Researcher: The target is an inorganic pyrophosphatase from Bacteroidota: MKYTLHPWHGAHYGDHQPQVVNALIEIPQGSNCKYEIDKVTGLLRLDRVIYSSFHYPINYGFIPQTLGEDKDPLDILVMCSEPIQPLCLVTATVIGNMQMIDSGEKDDKIIAVASTDPSVNHIRDIDAIPAHFFAVLKNYFEQYKVLENKKVLIDDFQSKEIAYRIITDAIARYKLNYSEKQATHK

The starting design is an 88-residue minibinder: GLSEEEAEKIVDRLLELYINDPEKLYEAFYEYDDDEVIDQIAEEMFRRVKEEAKKGSENADRLMEVANLLSPLAMKYWFQRNLEARRQ

Backbone model:
């Protein structure tokens, strides 16, 4: 018998959603490489190397067993004082959402802090994050998509209550579309 | 806080250091450990990026690189201050 754990289907979103979720990290903070989990194989794939001026400003991944409106897992950005290794499962406290409009379509990115990092695990809302960090974050995602010949607008940084609804909806959407693949967590 | 003129001069200095002596860039930025001051520097830097990009200037890309190099340092100080505040 051979078993391959696919990170999207085989890991669980966590027992305390939507306030605290599991995040599966794909791209460490500081990376100039865009990594992503291959949907078919579950392996980590190098999608491309990005020019040096576009290092990822935050740890980037997805919430397992979720499905966004774009048919991909729901993205999550995890603040941590350290870069987080790819394929690492992280307990993340949800503090908000970054809403992007990508070619006319909504693309939500949950914003969270690493629950086990004492430098950030007291933070409950995006108001506590320095404005200069959000300026860098906004600039990074807007400029990154220009290189792909896409127009992206960061529409707003939204409250954790909005993020909770997005997460709950993404979990429900996944269950409707992938129920036989869902890992049993309990 | 910083006046607009002070922020402009700081951005000029950071860009000059990036071009001429990039090892000193971190040393020069070390002086700015106040998040409000750093917010003002960031605001001016991205305003300048937009202005330089309209001209087709290489300085737009250089300022972007400066922002990407310095933001992790600013955030490292912020993480450290959070930890120090919690020791009490």
């Amino acid at each position: 018998m051979k078993y391959t754990l696919h990170p999207w289907h085989g890991a669980h979103y966590g027992d305390h959603q939507p306030q605290v979720v599991n995040a599966l990290i794909e791209i460490p903070q500081g990376s100039n490489c865009k990594y992503e989990i291959d949907k078919v194989t579950g392996l980590l794939r190098l999608d491309r190397v990005i020019y040096s001026s576009f290092h990822y400003p935050i740890n980037y991944g997805f919430i397992p067993q979720t499905l966004g409106e774009d048919k991909d897992p729901l993205d999550i950005l995890v603040m941590c004082s350290e870069p987080i290794q790819p394929l690492c499962l992280v307990t993340a406290t949800v503090i908000g959402n970054m809403q992007m409009i990508d070619s006319g379509e909504k693309d939500d990115k949950i914003i969270a802090v690493a629950s086990t990092d004492p430098s950030v695990n007291h933070i409950r809302d995006i108001d506590a994050i320095p404005a200069h960090f959000f300026a860098v974050l906004k600039n990074y995602f807007e400029q990154y998509k220009v290189l792909e010949n896409k127009k992206v607008l960061i529409d707003d940084f939204q409250s954790k209550e909005i993020a909770y609804r997005i997460i709950t909806d993404a979990i429900a959407r996944y269950k409707l579309n992938y129920s036989e693949k869902q890992a049993t967590h309990k | 806080g910083l006046s607009e003129e002070e922020a402009e001069k700081i951005v000029d200095r950071l860009l000059e250091l990036y071009i001429n002596d990039p090892e000193k860039l971190y040393e020069a930025f070390y002086e700015y450990d106040d998040d409000e001051v750093i917010d003002q520097i960031a605001e001016e830097m991205f305003r300048r990026v937009k202005e330089e990009a309209k001209k087709g200037s290489e300085n737009a890309d250089r300022l972007m690189e400066v922002a990407n190099l310095l933001s992790p340092l600013a955030m490292k100080y912020w993480f450290q201050r959070n930890l120090e505040a919690r020791r009490q």

Where does it sit?

Modeller: Its third and fourth helices lie against the target's helical stretch around His132 to Asn139, the loop from Pro118 to Ile123, and Ser53 and Met79 to Ser81. Every structure and binding outcome here is a computed prediction, not a measurement.

Researcher: The first step swaps the binder's phenylalanine 79 to arginine and asparagine 82 to threonine. What do the old residues touch?

Modeller: Phe79 rests on the target's Cys80, Ser81, Ser119 and Val120, while Asn82 hydrogen-bonds to the Ser119 backbone and touches His122. Computed binding goes down sharply, leaving no reliable placement. Burying a charge or shortening the bonding side chain could each be responsible.

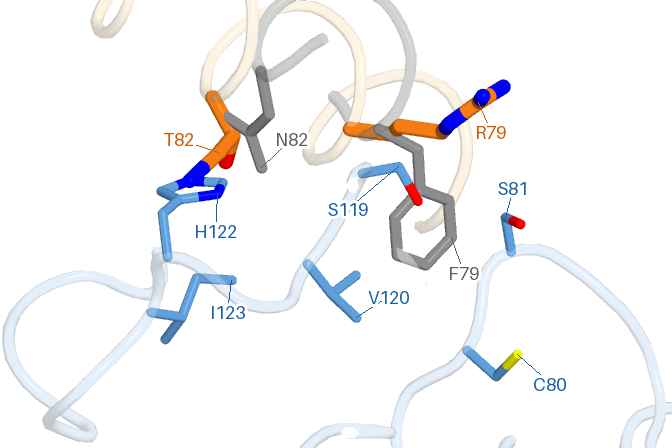
Phenylalanine 79 to arginine and asparagine 82 to threonine near target Cys80 and Ser119, with old side chains gray, new ones orange and target residues blue. These views use one predicted model apiece and draw its polar contacts as dashes; the discussion ignores those that don't recur across predictions.

Researcher: What about alanine 74 to glutamate with phenylalanine 79 to histidine?

Modeller: Ala74 only grazes the target's His132; Phe79 covers the Cys80 patch. The pair is predicted to be very damaging, and the binder's position becomes uncertain. Histidine's smaller, more polar ring may cover that patch poorly.

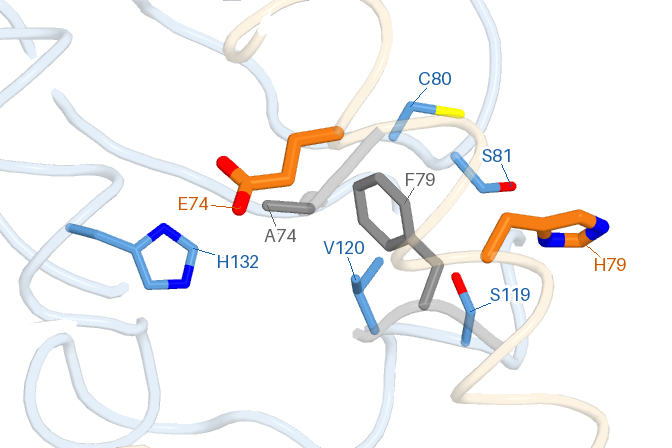
Alanine 74 to glutamate and phenylalanine 79 to histidine, overlaid on the earlier pose near target His132 and Cys80.

Researcher: And alanine 74 to leucine with phenylalanine 79 to leucine, at those same contacts?

Modeller: Computed binding goes far down, with no dependable pose. Greasiness alone may not replace a flat ring, or Leu74 may crowd the interface.

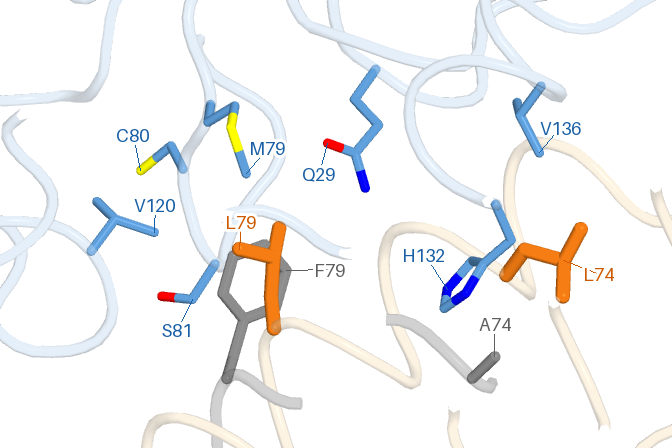
Alanine 74 and phenylalanine 79 to leucine, near target His132, Cys80 and Val120.

Researcher: Phenylalanine 79 to glutamine and leucine 83 to glutamate?

Modeller: Both old residues touch the target's Ser119, and Leu83 also lies on Pro118. This is predicted to be severely damaging, with no settled complex. Making both neighbours polar probably sacrifices hydrophobic packing.

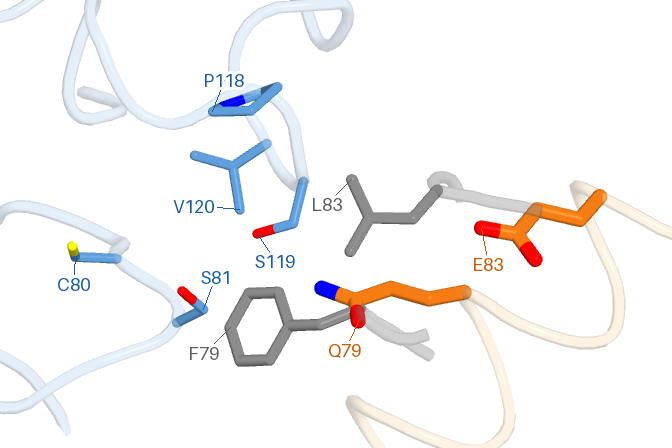
Phenylalanine 79 to glutamine and leucine 83 to glutamate, beside target Cys80, Pro118 and Ser119.

Researcher: How about asparagine 68 to isoleucine and arginine 86 to serine?

Modeller: Asn68 hydrogen-bonds to the target's Ser53 backbone. Arg86 bonds to Asn121 and the Pro118 backbone, and leans on His122. Computed binding goes down steeply, and no trustworthy pose emerges. Isoleucine's side chain cannot hydrogen-bond, and serine is probably too short to replace arginine.

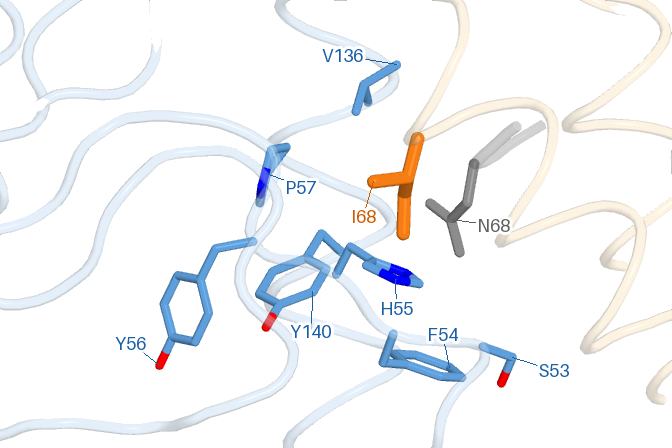
Asparagine 68 to isoleucine, near target Ser53, Phe54 and Val136.

Researcher: Aspartate 39 to glutamine with methionine 75 to valine?

Modeller: Asp39 touches the target's Ala131 and bonds to the His132 backbone; Met75 lies against Pro130 and Phe133. These swaps are predicted to be highly damaging, leaving the docking unresolved. Valine may lack methionine's reach, and its branching suits helices less well.

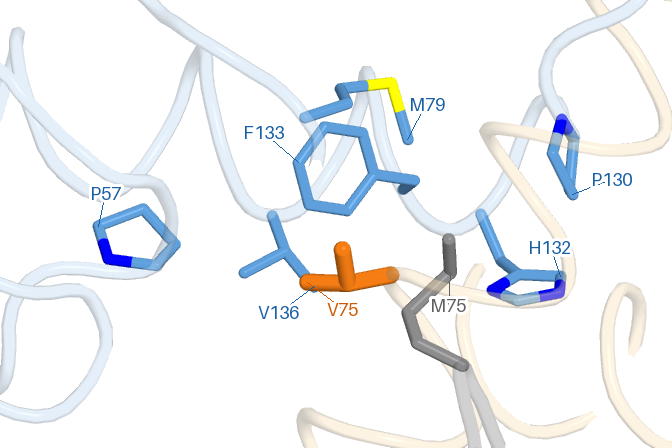
Methionine 75 to valine, overlaid on the earlier pose near target Pro130 and Phe133.

Researcher: What happens with aspartate 35 to lysine and serine 71 to aspartate?

Modeller: Asp35 hydrogen-bonds to the target's His132, and Ser71 sits against Val136. Computed binding goes down heavily, without a credible placement. A charge against valine could be costly, as could losing the histidine bond.

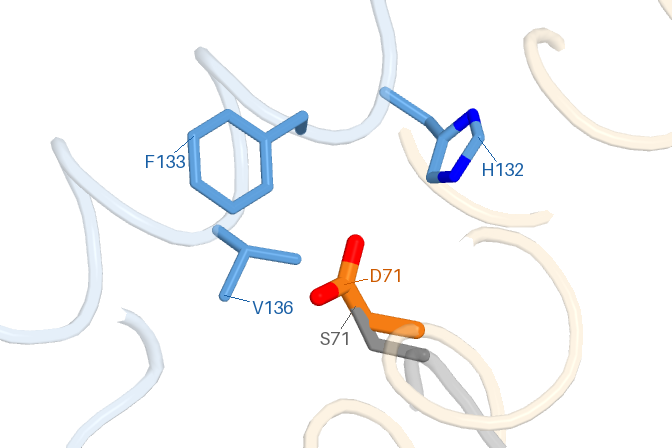
Serine 71 to aspartate, beside target His132, Phe133 and Val136.

Researcher: And glutamate 65 to aspartate with serine 71 to lysine?

Modeller: Glu65 touches the target's Ser53, and Ser71 meets Val136. The predicted damage is large, and the pose is unreliable. Position 71 may dislike either charge, though neither swap there comes alone.

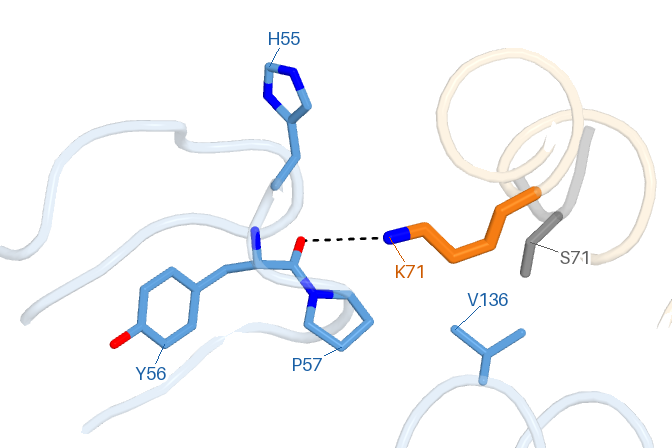
Serine 71 to lysine, near target Tyr56, Pro57 and Val136.

Researcher: Suppose we swap glutamate 65 to alanine and leucine 83 to alanine.

Modeller: Glu65 rests on the target's Ser53, and Leu83 on Pro118 and Ser119. Computed binding goes down. The alanines merely brush Ser53 and Ser119, respectively. Asn68 and Asn82 lose their bonds to the target backbone, and Trp78 leaves target Met79, suggesting that the trimming loosens the wider fit.

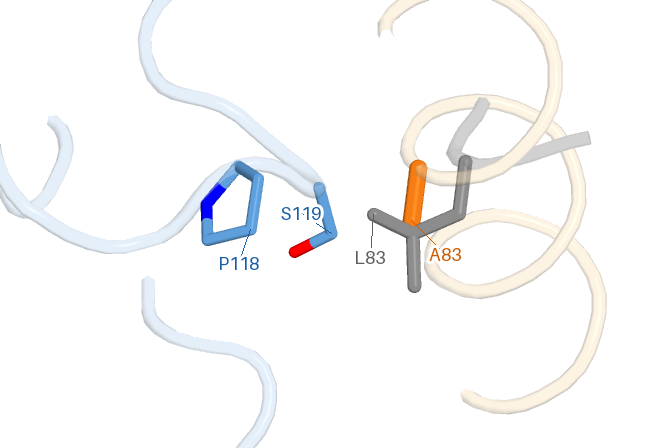
Leucine 83 to alanine, beside target Pro118 and Ser119.

Researcher: Tryptophan 78 to alanine and asparagine 82 to serine?

Modeller: Trp78 nestles among the target's Met79, Val120, Ile123, Ile129 and Pro130, while Asn82 bonds to the Ser119 backbone. The step is predicted to be very damaging, with no convincing pose. Emptying that hydrophobic pocket is a likely cause, though Ser82 may contribute.

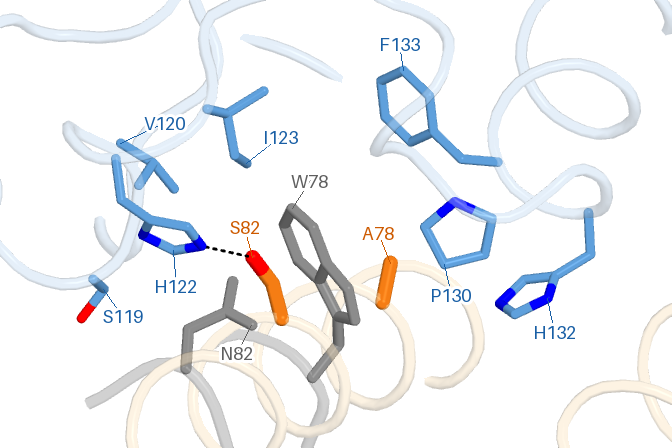
Tryptophan 78 to alanine and asparagine 82 to serine, near target Ser119, Val120, Ile123 and Pro130.

Researcher: What of aspartate 61 to alanine with leucine 83 to glutamate?

Modeller: Asp61 has no lasting target contact; Leu83 covers Pro118 and Ser119. Computed binding goes far down, and the placement is uncertain. Suspicion falls on Glu83, which trades nonpolar packing for a charge near the target's Asp117, but its effect is not isolated.

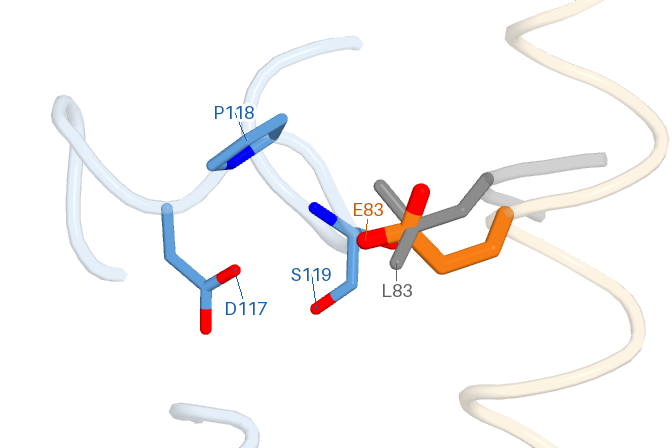
Leucine 83 to glutamate, near target Asp117, Pro118 and Ser119.

Researcher: Aspartate 35 to serine and methionine 75 to leucine?

Modeller: Asp35 bonds to the target's His132, and Met75 spans Pro130 and Phe133. This is predicted to be damaging. Ser35 makes no stable contact, and Leu75 keeps only Phe133. Binder Ile38 leaves His132, while Asp39 loses Ala131 and its backbone bond, so the shorter side chains seem to loosen the third helix's hold.

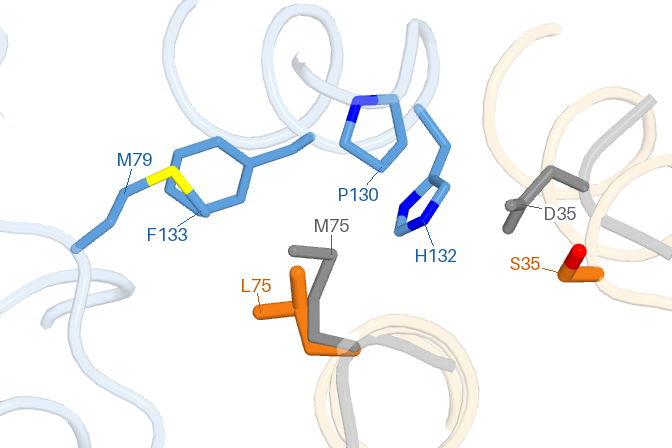
Methionine 75 to leucine and aspartate 35 to serine, near target Pro130, His132 and Phe133.

Researcher: How about aspartate 39 to leucine and phenylalanine 79 to tyrosine?

Modeller: Asp39 meets the target's Ala131 and His132, and Phe79 covers Cys80, Ser81, Ser119 and Val120. Computed binding goes up, and this design becomes the incumbent. Tyr79 retains that packing, adds target Met79 and hydrogen-bonds to the Cys80 backbone, while Leu39 makes no persistent contact.

Elsewhere, binder Phe46 shifts from Val136 and Asn139 to Ala131 and His132, Met64 gains Ala135, and Ile38 leaves His132. Keeping the ring while adding a hydroxyl plausibly helps, but so might this repacking.

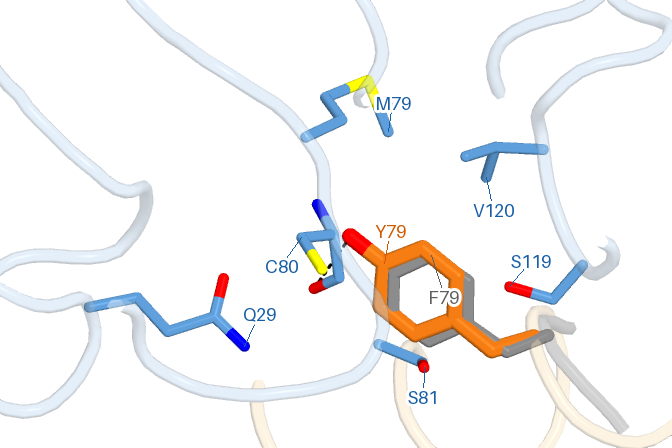
Phenylalanine 79 to tyrosine, among target Met79, Cys80, Ser81, Ser119 and Val120.

Researcher: On that incumbent, what about aspartate 61 to glutamate and asparagine 68 to serine?

Modeller: Asp61 has no steady partner on the target, and Asn68 now hydrogen-bonds to target Asn139. The pair is predicted to be advantageous and is carried forward. Ser68 keeps that bond, and Glu61 also stays clear, so the contacts do not explain the gain.

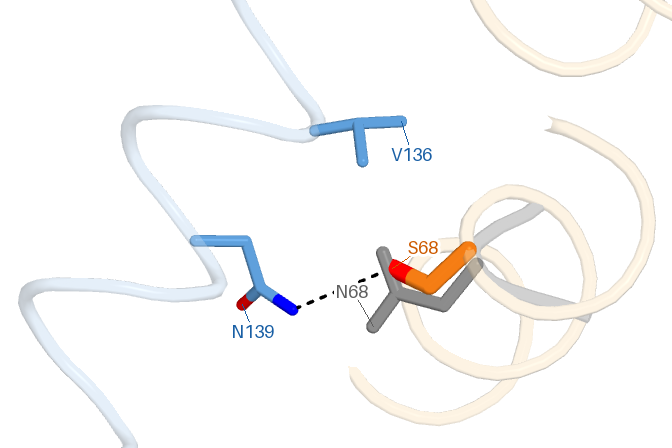
Asparagine 68 to serine, beside target Val136 and Asn139.

Researcher: And isoleucine 19 to glutamate with serine 68 to asparagine?

Modeller: Ile19, in the first helix, makes no regular target contact, while Ser68 bonds to Asn139. Computed binding goes down against the incumbent, which stays. Asn68 holds the bond and adds target Phe54, and Glu19 remains off the interface. Serine may fit better, or Glu19 may unsettle the binder's fold.

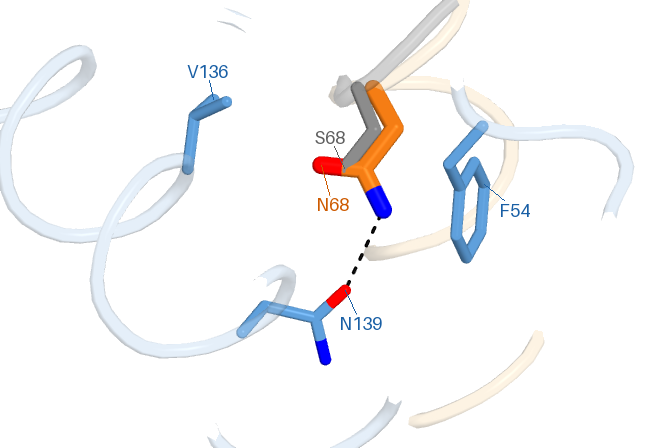
Serine 68 to asparagine, near target Phe54, Val136 and Asn139.

Researcher: Which design comes out best overall?

Modeller: The one carrying Leu39, Glu61, Ser68 and Tyr79. Its computed binding is far above the start's, and its interface is confidently predicted.

Its sequence is: GLSEEEAEKIVDRLLELYINDPEKLYEAFYEYDDDEVILQIAEEMFRRVKEEAKKGSENAERLMEVASLLSPLAMKYWYQRNLEARRQ

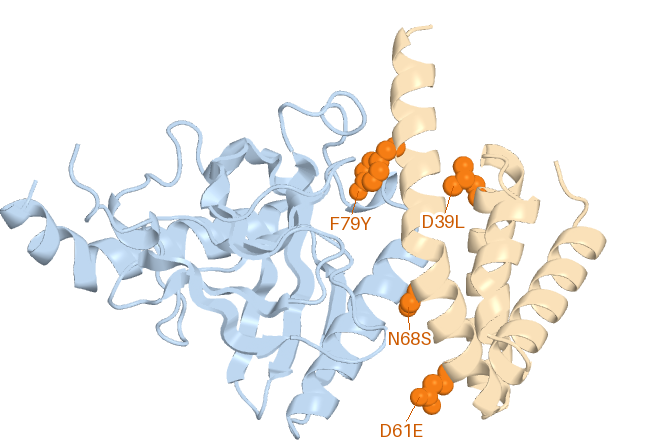
The final complex, with the target pale blue, the binder pale orange and side chains that differ from the start as orange spheres.

Researcher: So what does this target want from a binder?

Modeller: The predictions favor an interface carried mainly by the fourth helix. Trp78 fills the hydrophobic pocket, and Tyr79 offers both a ring and a hydrogen bond to the target's Cys80. Asn82 and Arg86 bond to the backbone of the Pro118 loop, with nonpolar Leu83 packed alongside. Met75 reaches Phe133, small Ser71 meets Val136, and Ser68 bonds to Asn139. Hydrophobic Phe46 and Met64 cover the target's helix, with Ala42 and Glu43 against His132.

Because every swap comes paired, individual effects remain inferences. Still, the predictions favor avoiding charges at binder positions 71, 79 and 83, smaller side chains at 75, 78, 82, 83 and 86, and anything tried at 79 other than phenylalanine or tyrosine.